# Nanobody design against an Actinoplanes carboxymuconolactone decarboxylase family protein

Target sequence: METAYGLTRPTFDDARDAVHRVHGPDGPDVWRELAKSAGLTGTEPDAVDRLLPLMTAADPTTRLCAVALQIRITSYDCLAAAHLEIRSQT

Starting nanobody: QVQLVESGGGLVQPGGRLRLSCAASGFTLPILGMQWYRQSPGTERELVAAIILINDQIDYGDSVKGRFTISRDNAKTTVYLEMNSLKPEDTATYYCSALDEFDYYWGRGTQVTVSS

The site on the target was largely helical, running from Pro60 to Leu79, with loop residues Tyr5 to Leu7 and Asp59 alongside. The nanobody's three CDR loops covered target Leu7 and a stretch from Ala68 to Leu79, while its framework met Pro60 and Leu64. Numbering is sequential along each chain and follows no antibody scheme.

All structures and binding outcomes here were computed, and none was measured. Each candidate was compared with the template, the best design up to that point. Mutations always refer to the nanobody.

## 1. Asn55Ser

Asn55 in CDR2 rested against target Cys78. With serine in its place, the candidate ranked far lower, and no reliable binding pose emerged. The shorter side chain may have failed to reach Cys78, although one contact hardly explains so large an effect.

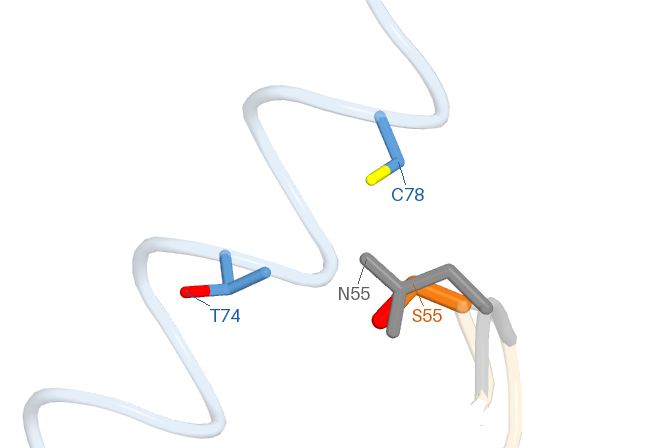
Asn55Ser overlaid on the template's pose near Thr74 and Cys78, with the old side chain gray, the new one orange and target residues blue. Only one of the repeated predictions is pictured each time, with dashes for its possible hydrogen bonds; the description keeps to bonds found in a majority of the models.

## 2. Tyr104Lys

Tyr104 in CDR3 only grazed target Leu64 and Ala68. Lysine was predicted to impair binding severely, leaving the nanobody's placement uncertain. A charge probably sat poorly beside these nonpolar residues, even at the fringe of the interface.

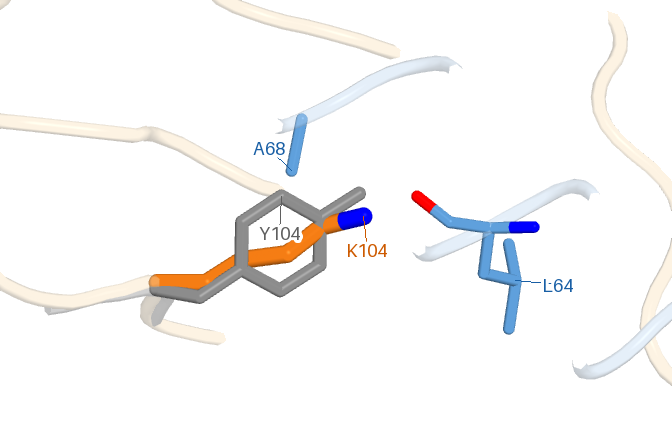
Tyr104Lys overlaid on the template's pose, with target Leu64 and Ala68.

## 3. Leu32Val/Asn55Gln

Leu32 in CDR1 lay against target Leu7, Arg72 and Ser75, and Asn55 against Cys78. The candidate ranked about level with the template, which was kept. It bound in a different modelled pose, with Val32 on target Val67, Ala68 and Ile71 and Gln55 brushing Val67. The tie therefore said little about how either residue suited the original arrangement.

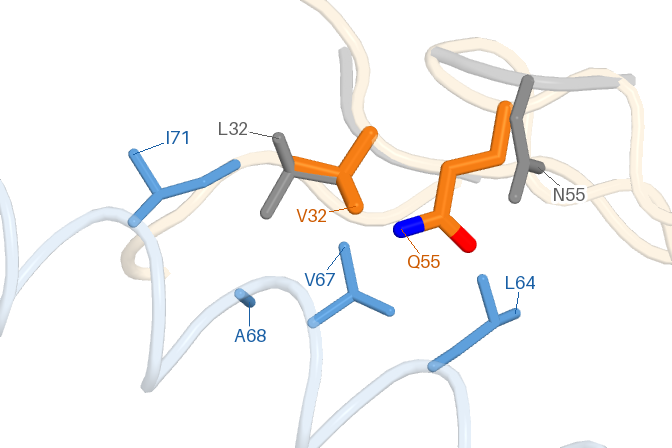
Leu32Val/Asn55Gln with the old binder overlaid on the new pose, near target Val67, Ala68 and Ile71.

## 4. Leu32Phe

This mutation put an aromatic ring where leucine met target Leu7, Arg72 and Ser75. The predicted effect was negative, and the pose became doubtful. Phenylalanine kept the hydrophobic character, so its greater bulk or flat shape was the likelier problem.

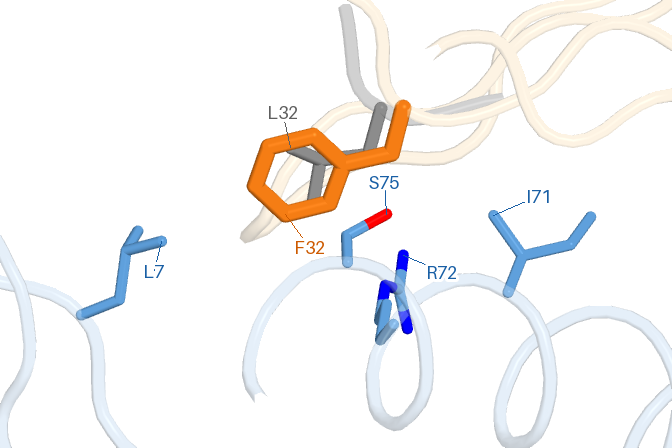
Leu32Phe with target Leu7, Ile71, Arg72 and Ser75.

## 5. Ile54Glu

Ile54 in CDR2 covered target Ser75, Cys78 and Leu79. Glutamate was predicted to diminish binding sharply, and no dependable complex was obtained. Burying a carboxylate on this mostly nonpolar patch would probably cost it water without supplying an opposite charge.

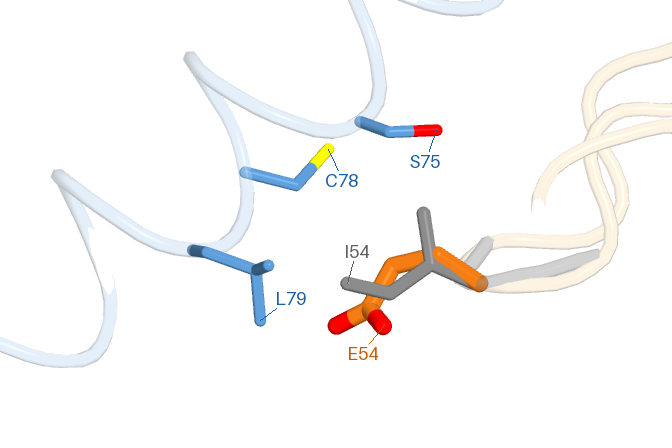
Ile54Glu overlaid on the template's pose, with target Ser75, Cys78 and Leu79.

## 6. Gly33Tyr/Leu99Val

Gly33 in CDR1 lay just within reach of target Ile71, while Leu99 in CDR3 nestled against Ala68, Ile71 and Arg72. The pair ranked far below the template and had no settled pose. Tyrosine may have crowded the helix, or valine may have left a gap; the two effects could not be separated.

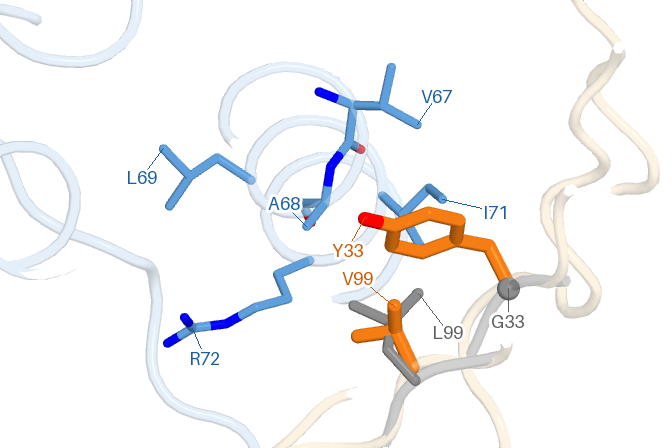
Gly33Tyr/Leu99Val overlaid on the template's pose, with target Ala68, Ile71 and Arg72.

## 7. Ile52Met/Tyr104Lys

Ile52 in CDR2 sat on target Ile71 and Thr74, and Tyr104 skimmed Leu64 and Ala68. The predicted effect was strongly negative, with no trustworthy pose. Tyr104Lys had done similar harm alone, so this candidate revealed little about methionine.

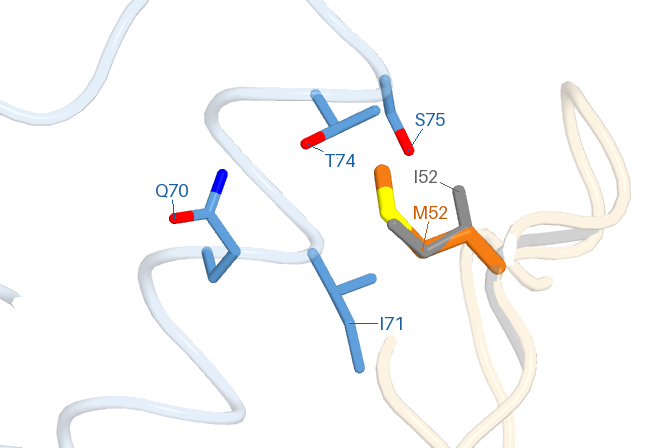
Ile52Met overlaid on the template's pose, with target Ile71 and Thr74.

## 8. Ile52Phe/Glu101Ile

Ile52 contacted target Ile71 and Thr74. Glu101 in CDR3 leaned on target Leu7 and hydrogen-bonded to Thr8, including its backbone. Together the mutations were predicted to impair binding, and the complex could not be placed with confidence. An isoleucine side chain cannot form those hydrogen bonds, and the ring at 52 may have fitted poorly, but neither change was isolated.

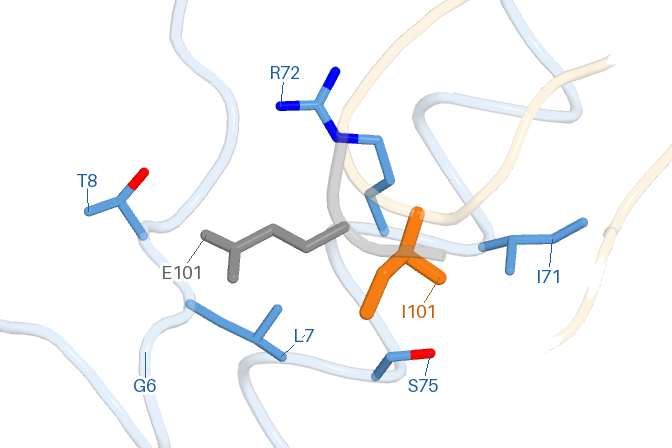
Glu101Ile with target Gly6, Leu7 and Thr8.

## 9. Leu32Ala/Asn55Ile

Leu32 bridged target Leu7, Arg72 and Ser75, while Asn55 touched Cys78. This candidate ranked much lower and yielded no convincing pose. Alanine presumably gave up most of leucine's packing, though replacing a polar amide with branched isoleucine could also have contributed.

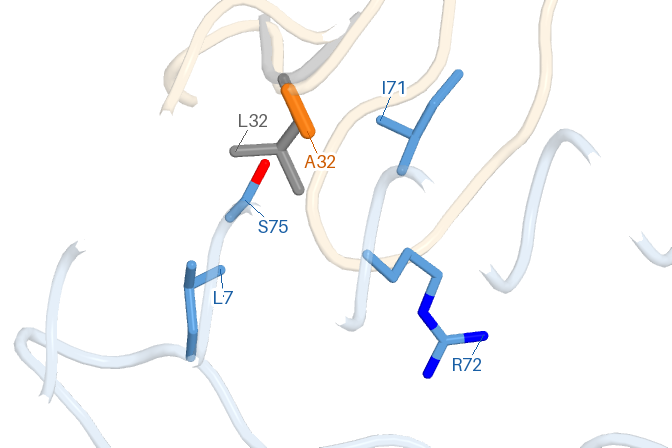
Leu32Ala overlaid on the template's pose, with target Leu7, Arg72 and Ser75.

## 10. Pro30Leu/Ile58Thr

Neither Pro30 in CDR1 nor Ile58 in CDR2 made lasting contact with the target. The pair was predicted to improve binding and became the template.

The new residues made no steady contacts either. Elsewhere, the backbone of nanobody Asp100 gained a hydrogen bond to target Arg72, and nanobody Glu44 came close to the like-charged target Asp59. Any benefit was probably indirect, perhaps through altered loop shape, and could not be assigned to one mutation.

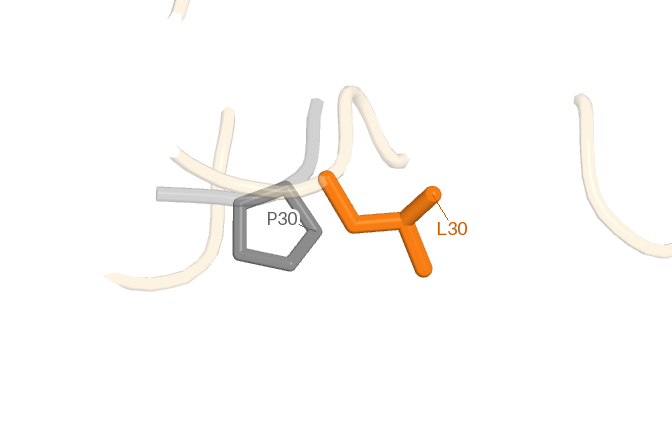
Pro30Leu, with no target residue near enough to be drawn.

## 11. Phe102Tyr/Tyr104Leu

In the new template's CDR3, Phe102 brushed target Arg72, and Tyr104 now lay firmly against Leu64 and Ala68. The candidate ranked higher, and both mutations were carried forward.

Tyr102 had no consistent target contact and Leu104 only grazed Leu64, so the contacts did not explain the gain. Unlike the earlier lysine, leucine at least kept position 104 uncharged beside a nonpolar surface.

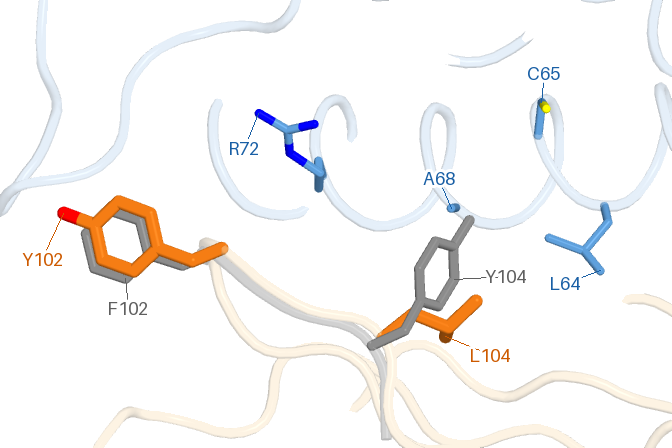
Phe102Tyr/Tyr104Leu with target Leu64, Ala68 and Arg72.

## 12. Ile52Met

Ile52, still seated on target Ile71 and Thr74, was this time changed alone. Methionine was predicted to diminish binding greatly. It kept the Ile71 contact but lost Thr74, and nanobody Asn55 came away from target Cys78. Compact, branched isoleucine apparently held CDR2 against the helix in a way that a flexible chain could not.

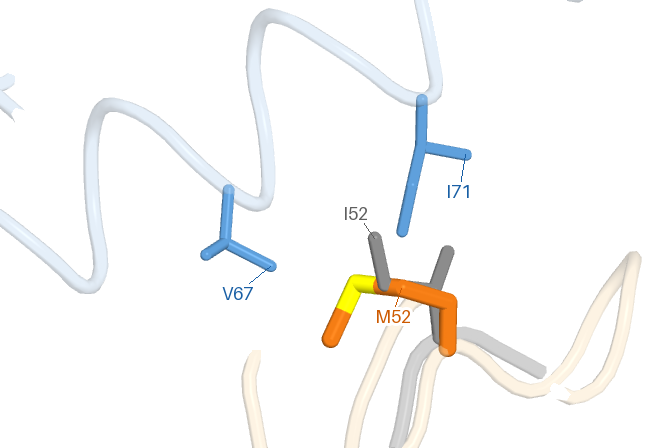
Ile52Met with the old binder overlaid on the new pose, near target Val67 and Ile71.

## 13. Ala50Met/Ile52Pro

In CDR2, Ala50 lightly touched target Val67, and Ile52 packed against Ile71 and Thr74. The predicted effect was heavily negative, and no clear pose remained. Proline may have distorted the backbone while removing isoleucine's packing, and methionine may have been too large at 50.

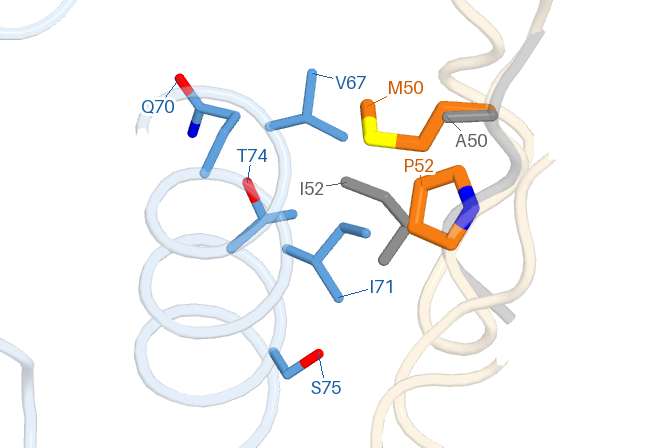
Ala50Met/Ile52Pro overlaid on the template's pose, with target Val67, Ile71 and Thr74.

## 14. Ile54Lys/Glu101Tyr

In this template, Ile54 contacted target Cys78 and Leu79, while Glu101 touched Leu7 without its earlier bonds to Thr8. The candidate ranked far lower and lacked a credible pose. As with glutamate, a charge at 54 plausibly clashed with the nonpolar patch, but Tyr101 may have shared the blame.

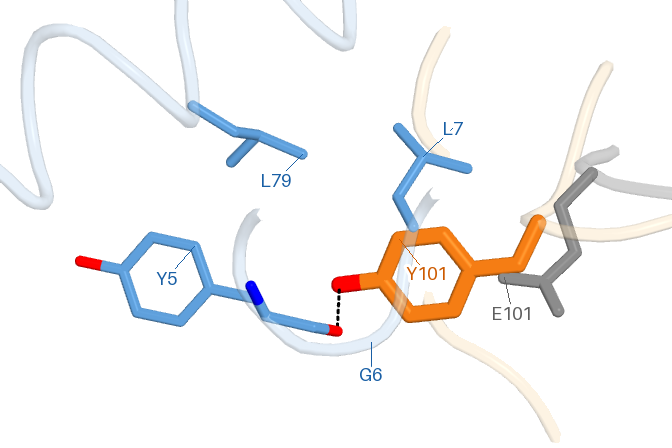
Glu101Tyr with target Tyr5, Gly6, Leu7 and Leu79.

## 15. Glu101Lys

This mutation reversed the charge of a residue whose only steady target partner was Leu7. It was predicted to boost binding, and the candidate became the template.

Lys101 kept the Leu7 contact and hydrogen-bonded to the backbone of target Tyr5 and Gly6. The backbones of nanobody Lys101 and Tyr102 also bonded to target Arg72. Lysine probably suited the spot because its hydrocarbon stem could lie on leucine while its amine reached backbone carbonyls. Removing a negative charge did not seem to be the whole story, given the new bonds.

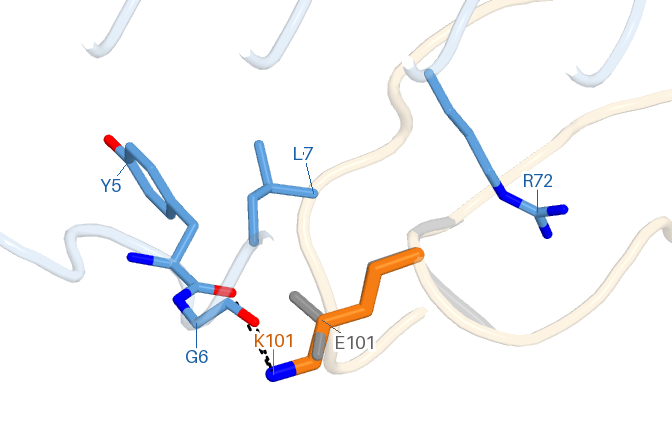
Glu101Lys with target Tyr5, Gly6, Leu7 and Arg72.

## 16. Asp59Arg

Nanobody Asp59 in CDR2 formed a salt bridge with target Arg63. Arginine ranked lower than the template. It merely skimmed target Thr56 and Val67, while nanobody Glu46 lost its contact with Pro60 and Tyr60 lost its backbone hydrogen bond to Arg63. Swapping attraction for repulsion likely loosened this whole edge of the interface.

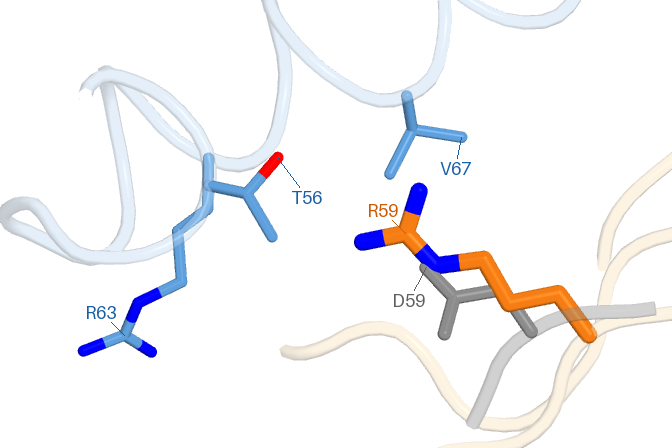
Asp59Arg with target Thr56, Arg63 and Val67.

## 17. Gly33Trp

Gly33, which has no side chain, made only glancing contact with target Ile71. Tryptophan was predicted to impair binding drastically, and the pose could not be resolved. There was probably too little room for a large ring, consistent with the earlier candidate carrying Tyr33.

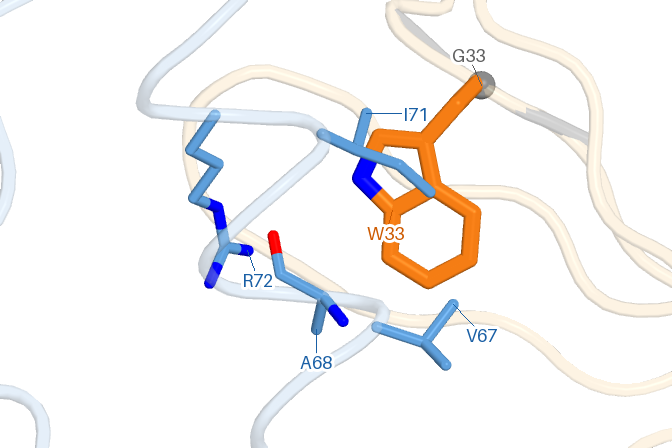
Gly33Trp overlaid on the template's pose, with target Val67, Ala68, Ile71 and Arg72.

## The final design and what the target favors

The best design was candidate 15, carrying Pro30Leu/Ile58Thr/Glu101Lys/Phe102Tyr/Tyr104Leu. It ranked far higher than the starting nanobody, and its interface was predicted with confidence. In this model, Leu30 also reached target Tyr5.

Final nanobody: QVQLVESGGGLVQPGGRLRLSCAASGFTLLILGMQWYRQSPGTERELVAAIILINDQTDYGDSVKGRFTISRDNAKTTVYLEMNSLKPEDTATYYCSALDKYDLYWGRGTQVTVSS

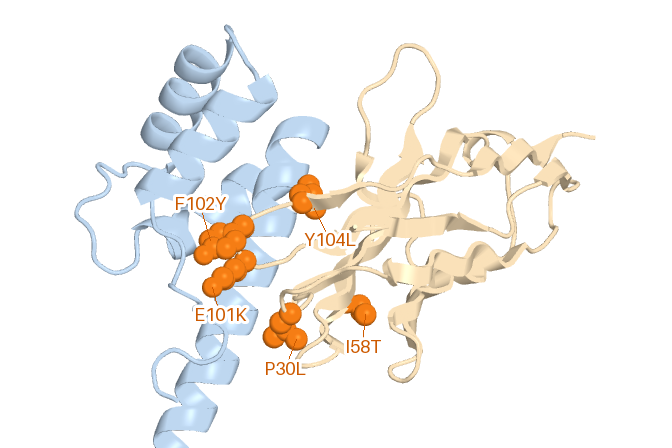
The final complex, with the target pale blue, the nanobody pale orange and side chains that differ from the start as orange spheres.

The predictions favored closely fitted aliphatic side chains at the center: nanobody Leu32 on target Leu7 and Ser75, Ile52 on Ile71 and Thr74, Ile54 on Cys78 and Leu79, and Leu99 on Ala68, Ile71 and Arg72. Leu99 was never changed alone, and nanobody Tyr37, Leu47 and Trp106, which covered target Leu64 and Val67, went untested.

Around that core, the predictions favored matched polar groups: Lys101 for the target's Tyr5 and Gly6 backbone, Asp59 for target Arg63, Asn55 beside target Cys78, and a CDR3 backbone positioned to bond with target Arg72.

They argued against large rings at nanobody positions 32 and 33, methionine at 52, serine at 55, a charge at 54, and a positive charge at 59 or 104. The favored route preserved the hydrophobic core and adjusted the loops around it.